# Point mutations in a minibinder against Spore-associated protein A

The target was Spore-associated protein A. Its site comprised a short helical stretch and a tyrosine-rich surface of strands and loops, and the starting 64-residue helical minibinder also reached the target's N-terminal segment.

Target sequence: MKTTLRRLAVPVSALTLSVAGSLLATAPAHASGYSTSDICGSGYQTVRSYNVSYQTVTGAYRKLGTVYLGYNSGNGYNCAYTLKDAGLAENNFWGYPTRTGVKLLTENSTWATDYGNYKYYAGPVYRYGRDRCTKLVADVSNNSGISAHFASGWVACG

Starting binder sequence: METLEEALERIRRQRAAGGTDIAELRALLDAFQAALKDSPPPPDEMDDLVQFYAAALRALRDLQ

The two are predicted to dock like this:
């Protein structure tokens, strides 16, 4: 444990009382049941989202997930996560580990990366992003060996 | 008082005993973030705390 983290000790009983107050406030439900504040933490709001899709043999695009870019104006950090598509009519996908990944880069930083076999989402990952452009990479596989990929250019330059 | 690191280790041990409340862990992490807002560290220490918080949120994901 880093010294700074140990200075922020918080009593568990006080935490439960504060959370009880927070639990009375409701956020809009997403189709998956996850919001940016659920995944990234309070204070983060979605500023960009992109489909993570593959192209079928007929040329149509099919979405396997969505990559989200969050921003917290209070601390200047970006958050990113890749959420698998909860509405996909495919066996052994939602709630089943499949390759899922997210990468986040802000100007003058290094890639923050999280890849694994995840049930619901990859991430969250964080980089300082106030007044910086951002890049995203995301990948989602299904249980049939198909993979969807997304990579942005520089976006969210504010 | 219990630090976030101590709370995570306690929850890890309790997992074998079958009694972990995911909502309680999420509430603990939300309170940690609120404490950072109320008493922000110097900028040169902020990134380490954000990365620790990120790792804790990913561990919470893996418990679900």
């Amino acid at each position: 444990m880093k010294t700074t983290l140990r200075r922020l000790a918080v009593p568990v009983s006080a935490l439960t009382l504060s959370v009880a107050g927070s639990l009375l406030a409701t956020a809009p439900a997403h189709a998956s049941g996850y919001s940016t504040s659920d995944i990234c933490g309070s204070g983060y709001q979605t500023v960009r989202s992109y489909n993570v899709s593959y192209q079928t043999v007929t040329g149509a695009y099919r979405k396997l997930g969505t990559v989200y870019l969050g921003y917290n104006s209070g601390n200047g950090y970006n958050c990113a996560y890749t959420l698998k598509d909860a509405g996909l009519a495919e066996n052994n996908f939602w709630g089943y580990p499949t390759r899922t990944g997210v990468k986040l880069l802000t100007e003058n930083s290094t890639w923050a990366t999280d890849y694994g076999n995840y049930k619901y989402y990859a991430g969250p990952v964080y980089r300082y992003g106030r007044d910086r452009c951002t890049k995203l990479v995301a990948d989602v596989s299904n249980n049939s060996g198909i993979s969807a990929h997304f990579a942005s250019g520089w976006v969210a330059c504010g | 008082m219990e630090t976030l690191e101590e709370a995570l280790e306690r929850i890890r041990r309790q997992r074998a005993a079958g009694g972990t409340d995911i909502a309680e862990l999420r509430a603990l992490l939300d309170a940690f973030q609120a404490a950072l807002k109320d008493s922000p560290p110097p900028p040169d220490e902020m990134d380490d705390l954000v990365q620790f918080y990120a790792a804790a949120l990913r561990a919470l994901r893996d418990l679900q």

Nothing was tested at the bench: all structures and effects on binding were computed. Each trial made one mutation in the parent, meaning the best design up to that point.

## Trial 1: L28I

The L28I mutation was predicted to impair the binder's engagement with the target. Leu28, in the binder's second helix, lay against target Leu15, and isoleucine did the same, so the contacts did not explain the loss. A β-branched side chain may have suited the helix less well. The starting design remained the parent.

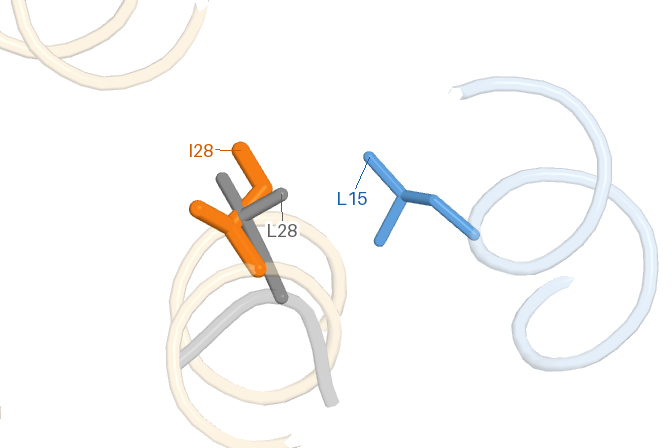
L28I beside target Leu15, with the old side chain in gray, the new one in orange and the target in blue. Dashes in these pictures mark polar contacts in a single prediction; the discussion ignores those that don't recur across predictions.

## Trial 2: L57R

The binder was modified through L57R, and its predicted affinity rose. Leu57, in the third helix, had touched only target Pro124. Arginine kept that contact, reached target Cys40 and formed hydrogen bonds to the backbone of target Asp38 and Ile39. Its long side chain ends in a group rich in hydrogen-bond donors, which probably suited the carbonyls of this short target helix.

Elsewhere, binder Tyr53 gained a hydrogen bond to the backbone of target Cys40, while binder Glu2, Arg26 and Leu49 lost interactions with target Val10, Asp38 and Thr4, respectively. L57R was carried forward.

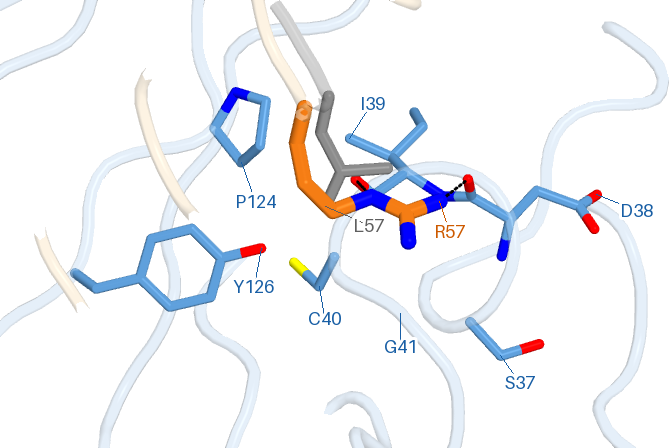
L57R with target Ser37 through Gly41, Pro124 and Tyr126.

## Trial 3: R57V

The expected effect of R57V was weaker binding. Valine still met target Pro124, but its short, nonpolar side chain could not supply the hydrogen bonds to target Asp38 and Ile39, a likely cause of the decline. Binder Arg26 regained its bond to the target Asp38 backbone and binder Glu45 formed a salt bridge with target Arg7, but these apparently did not compensate. The parent kept Arg57.

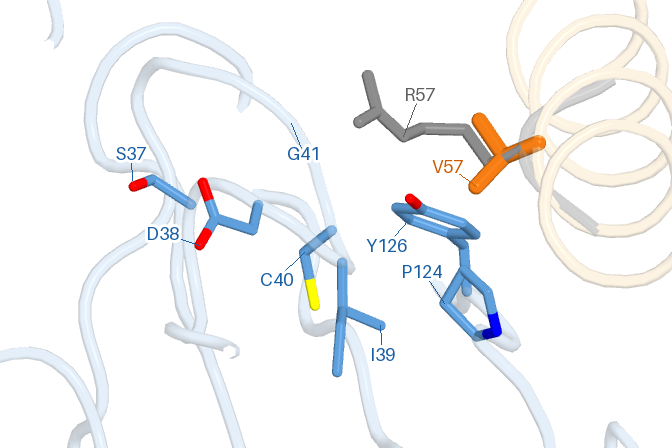
R57V with target Ser37 through Gly41, Pro124 and Tyr126.

## Trial 4: L36F

Against the target, the L36F form was predicted to perform worse than the parent. At this second-helix position, leucine and phenylalanine both merely grazed target Leu8, so the larger ring added little. Binder Tyr53, however, lost its hydrogen bond to the target Cys40 backbone, suggesting that the extra bulk disturbed the interface indirectly. The mutation was dropped.

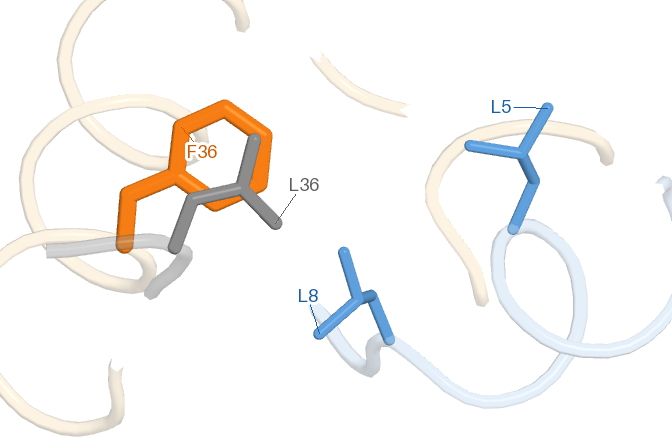
L36F with target Leu5 and Leu8.

## Trial 5: Q14F

With Q14F in place, the binder outperformed the parent by a wide margin in the predictions. Position 14 lay in the first helix, and neither glutamine nor phenylalanine made a lasting contact with the target. The pose nevertheless shifted: binder Arg57 settled against target Ile39 and binder Gln64 against target Tyr34, while binder Met1 and Phe32 parted from target Ala9 and Leu8, respectively.

Direct contact did not account for the gain. The ring may have altered packing among the binder's own helices and thereby the presentation of its binding face. Q14F/L57R became the parent.

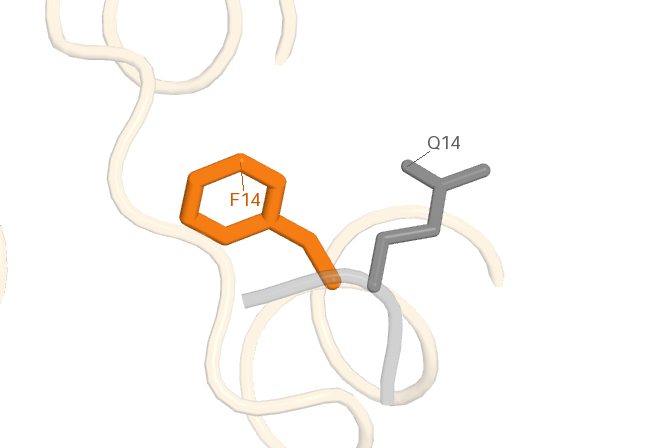
Q14F, with the old binder laid onto the new pose and no target residue near enough to draw.

## Trial 6: Q33G

Compared with the parent, the binder carrying Q33G showed a large loss of predicted affinity. Gln33, in the second helix, had rested against target Ser42 and hydrogen-bonded to both its backbone and its side chain. Glycine held no consistent contact, and the binder adopted a different pose. Loss of this polar anchor was a plausible cause, perhaps compounded by glycine's tendency to loosen helices. Gln33 was retained.

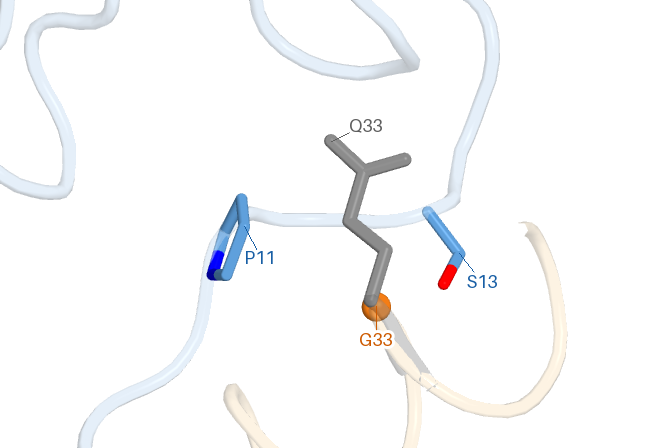
Q33G with target Pro11 and Ser13, the old binder laid onto the new pose.

## Trial 7: Y53F

When the binder took on Y53F, its modelled engagement with the target was severely impaired. Tyr53, in the third helix, had set its ring against target Tyr126 and hydrogen-bonded to the backbone of target Cys40. The variant could not be placed reliably on the target, leaving its contacts unknown. Since phenylalanine lacks only the hydroxyl, that group's hydrogen bond probably helped fix the parent's pose. The mutation was not kept.

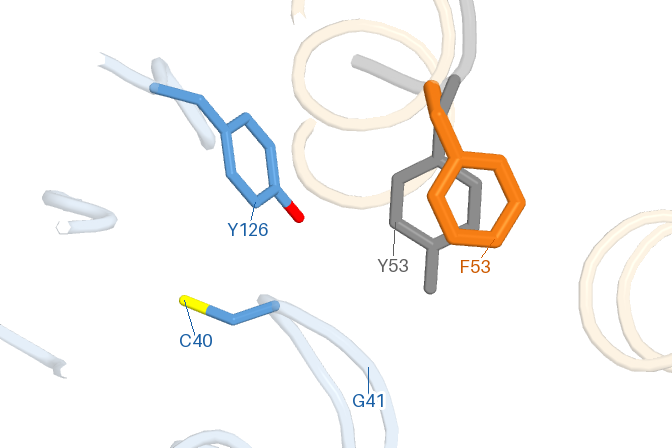
Y53F laid onto the parent's pose, with target Cys40, Gly41 and Tyr126.

## Trial 8: D47M

D47M was introduced, and the computed affinity fell sharply. Asp47, early in the third helix, had hydrogen-bonded to target Tyr77. Methionine instead lay against target Ser37 and Ser42 in a shifted pose. Binder Gln51 also lost its hydrogen bond to the target Tyr126 backbone, and binder Arg61 its bond to target Tyr118. Replacing a polar contact with a hydrophobic side chain appeared to pull the helix out of register. The parent was unchanged.

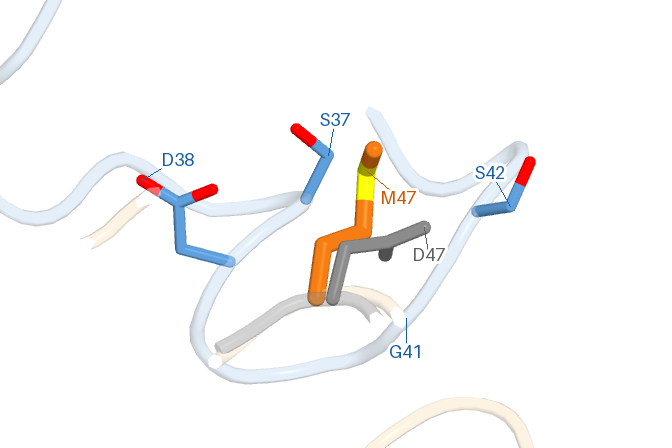
D47M with target Ser37, Asp38, Gly41 and Ser42, the old binder laid onto the new pose.

## Trial 9: Q64H

The predicted effect of Q64H was binding neither appreciably stronger nor weaker. Gln64, the binder's last residue, had touched and hydrogen-bonded to target Tyr34, while its backbone bonded to target Lys119. Histidine preserved only the backbone bond, which suggested that the Tyr34 contacts were dispensable. With no clear gain, the parent kept Gln64.

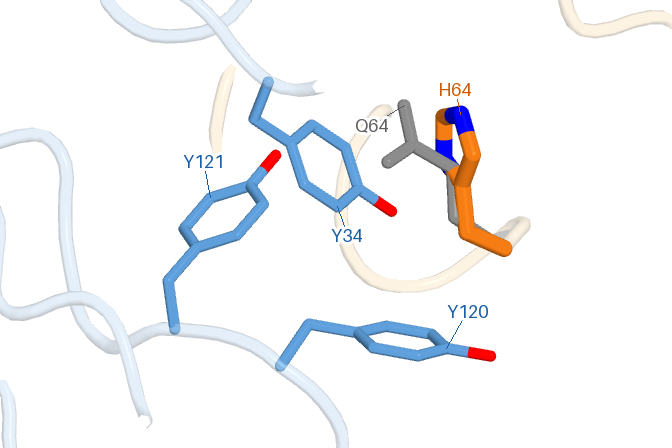
Q64H with target Tyr34, Tyr120 and Tyr121.

## Trial 10: Q64E

The Q64E form was computed to perform far worse than the parent. Glutamate kept none of glutamine's interactions with target Tyr34 or Lys119, and the binder took up another pose. Histidine had given up Tyr34 at little cost, so the likelier problem was the added negative charge, next to the binder's terminal carboxylate, together with the lost bond to Lys119. The mutation was discarded.

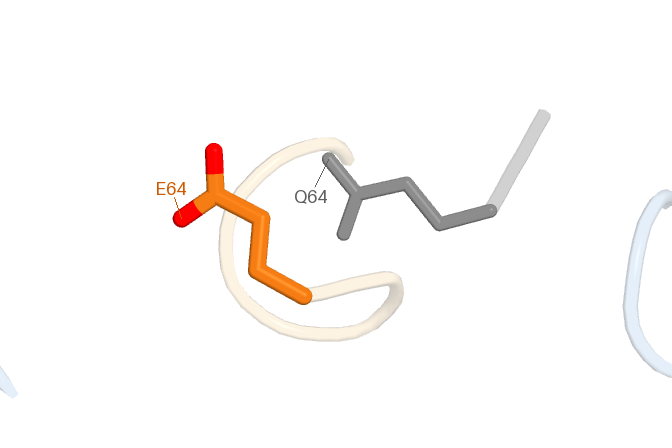
Q64E, with the old binder laid onto the new pose and no target residue within drawing range.

## Trial 11: A34E

With A34E in place, the binder roughly matched the parent in predicted binding. Although position 34 adjoined Gln33 in the second helix, neither alanine nor glutamate engaged the target consistently. The new charge was presumably accommodated in solvent. A34E was not carried forward.

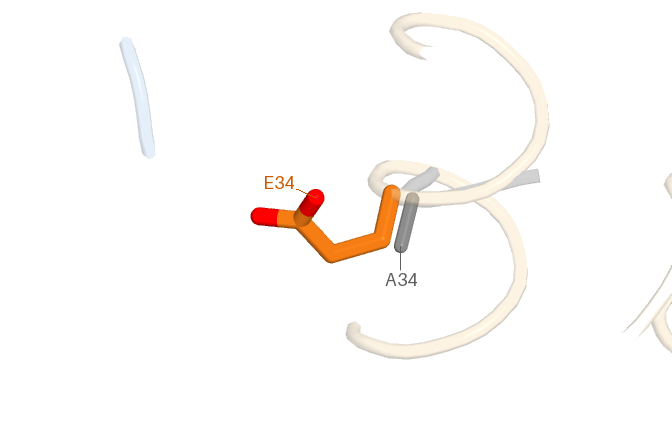
A34E, with no target residue close enough to be shown.

## Trial 12: R57K

Relative to the parent, the binder carrying R57K showed a steep loss of modelled affinity. Arg57 had bonded to the backbone of target Asp38 and Ile39 while fitting against target Ile39, Cys40, Gly41 and Pro124. With lysine, no dependable binding arrangement emerged. Positive charge alone therefore seemed insufficient, probably because lysine lacks the reach and the flat array of donors that arginine offers. Arg57 stayed.

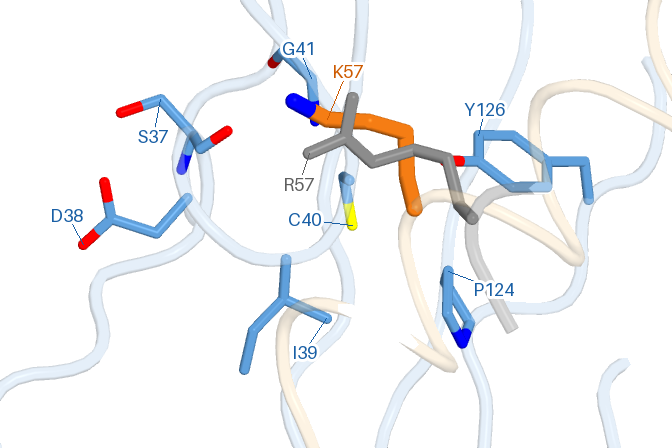
R57K laid onto the parent's pose, with target Ser37 through Gly41, Pro124 and Tyr126.

## Trial 13: Q33H

Taking on Q33H was predicted to greatly impair the binder's engagement. Whereas glutamine had held target Ser42, histidine bonded to the backbone of target Gly123 and leaned on target Pro124. The pose shifted, and binder Tyr53 lost its bond to target Cys40. The rigid ring may have been unable to reproduce the amide's fit at Ser42, and its new contacts were evidently no substitute. The parent was retained.

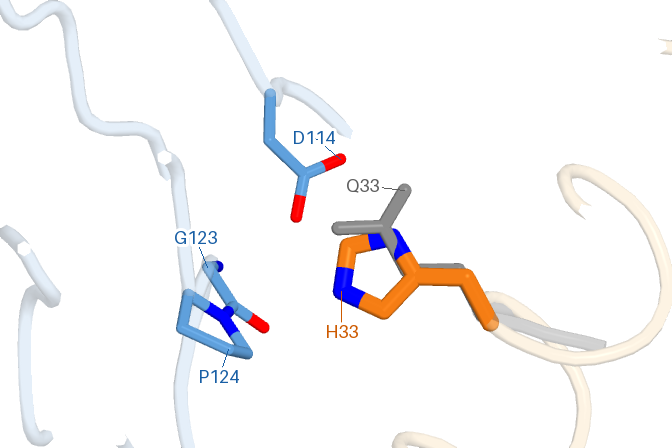
Q33H with target Asp114, Gly123 and Pro124, the old binder laid onto the new pose.

## Trial 14: R57Y

The binder was altered through R57Y, and its expected affinity fell a long way. In place of arginine's hydrogen-bonded fit at target Asp38 and Ile39, tyrosine gave a complex too uncertain to interpret. A bulky ring with a lone hydroxyl was probably a poor match for those backbone carbonyls. Together with the leucine, valine and lysine variants, this pointed to a specific preference for arginine, which was kept.

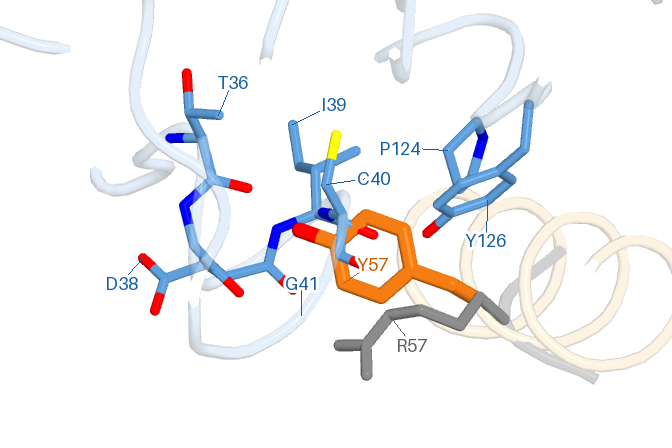
R57Y laid onto the parent's pose, with target Thr36 through Gly41, Pro124 and Tyr126.

## Trial 15: Q33N

Q33N was expected to leave binding strength about the same. Asparagine preserved the hydrogen bond to the target Ser42 backbone but gave up glutamine's side-chain bond and close packing with that residue. Read alongside the glycine and histidine results, this suggested that an amide reaching the Ser42 backbone was what mattered most. The parent kept Gln33.

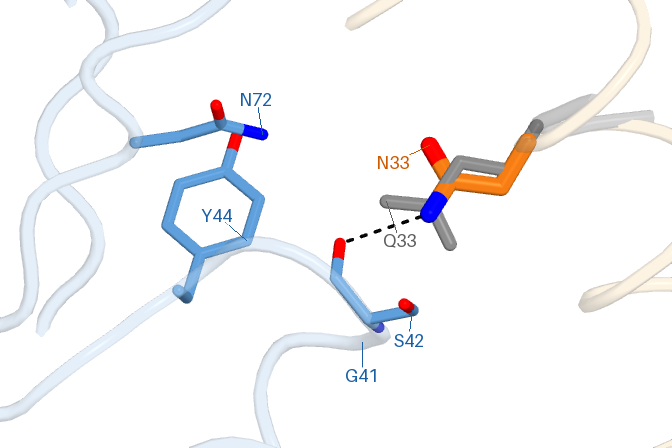
Q33N with target Gly41, Ser42, Tyr44 and Asn72.

## Trial 16: D47E

In the predictions, the D47E form performed on a par with the parent. Glutamate hydrogen-bonded to target Tyr77 as aspartate had. The position apparently had room for an extra methylene while the carboxylate served the same role. The mutation was not adopted.

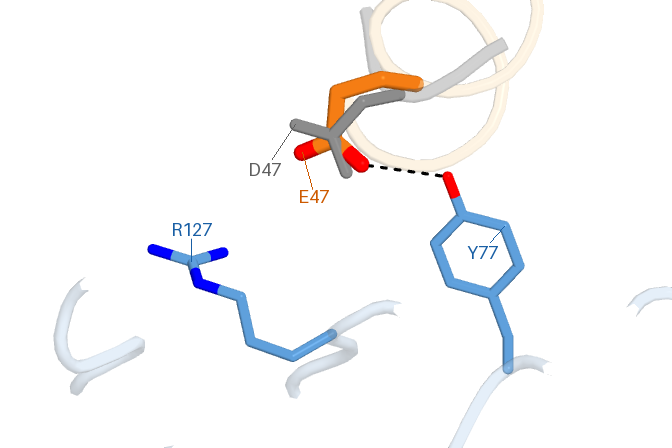
D47E with target Tyr77 and Arg127.

## Trial 17: D47Y

With D47Y in place, the binder approximately matched the parent's computed affinity. Tyrosine exchanged aspartate's bond to target Tyr77 for a hydrogen bond and close contact with target Arg127, and binder Gln51 also gained a bond to Arg127. Negative charge thus seemed unnecessary here. What aspartate, glutamate and tyrosine shared, and methionine lacked, was a hydrogen bond to the target's strands. The parent again stood.

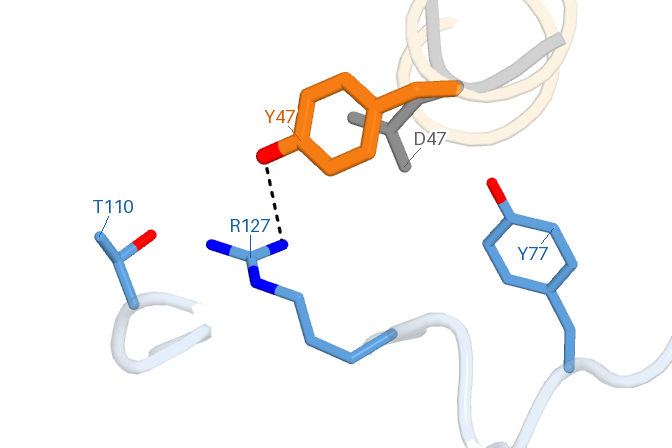
D47Y with target Tyr77, Thr110 and Arg127.

## Final design: Q14F/L57R

The best design overall was Q14F/L57R. It was predicted to bind far better than the starting design, and its interface was modelled with confidence.

Final binder sequence: METLEEALERIRRFRAAGGTDIAELRALLDAFQAALKDSPPPPDEMDDLVQFYAAARRALRDLQ

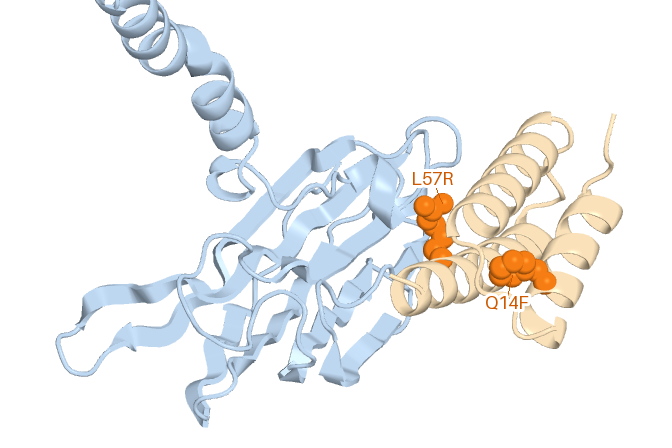
The final complex, with the target in pale blue, the binder in pale orange and the Q14F/L57R side chains as orange spheres.

## What this target wants from a binder

The predictions favored a binder whose third helix carried most of the interface and offered hydrogen bonds to exposed target backbone. The clearest preferences were arginine at binder position 57, for target Asp38 and Ile39, and tyrosine at 53, for target Cys40. Along the same helix, binder Met46, Val50 and Ala54 covered the surface around target Tyr77 and Tyr126. Binder Gln51, Arg58 and Arg61 bonded to further target backbone, and Arg61 formed a salt bridge with target Asp114. These supporting positions were not varied, so their individual importance remained unknown.

Elsewhere in the binder, the predictions favored an amide at 33, either glutamine or asparagine, to hold target Ser42, and a hydrogen-bonding side chain at 47, whether aspartate, glutamate or tyrosine. Glutamine or histidine served at 64. Phenylalanine was strongly preferred to glutamine at 14 despite lying outside the interface, and position 34 accepted alanine or glutamate.

The changes to avoid, according to the predictions, were replacing Arg57 even with lysine, removing the Tyr53 hydroxyl, and placing glycine or histidine at 33, methionine at 47 or glutamate at 64. Leucine also remained preferable to isoleucine at 28 and to phenylalanine at 36.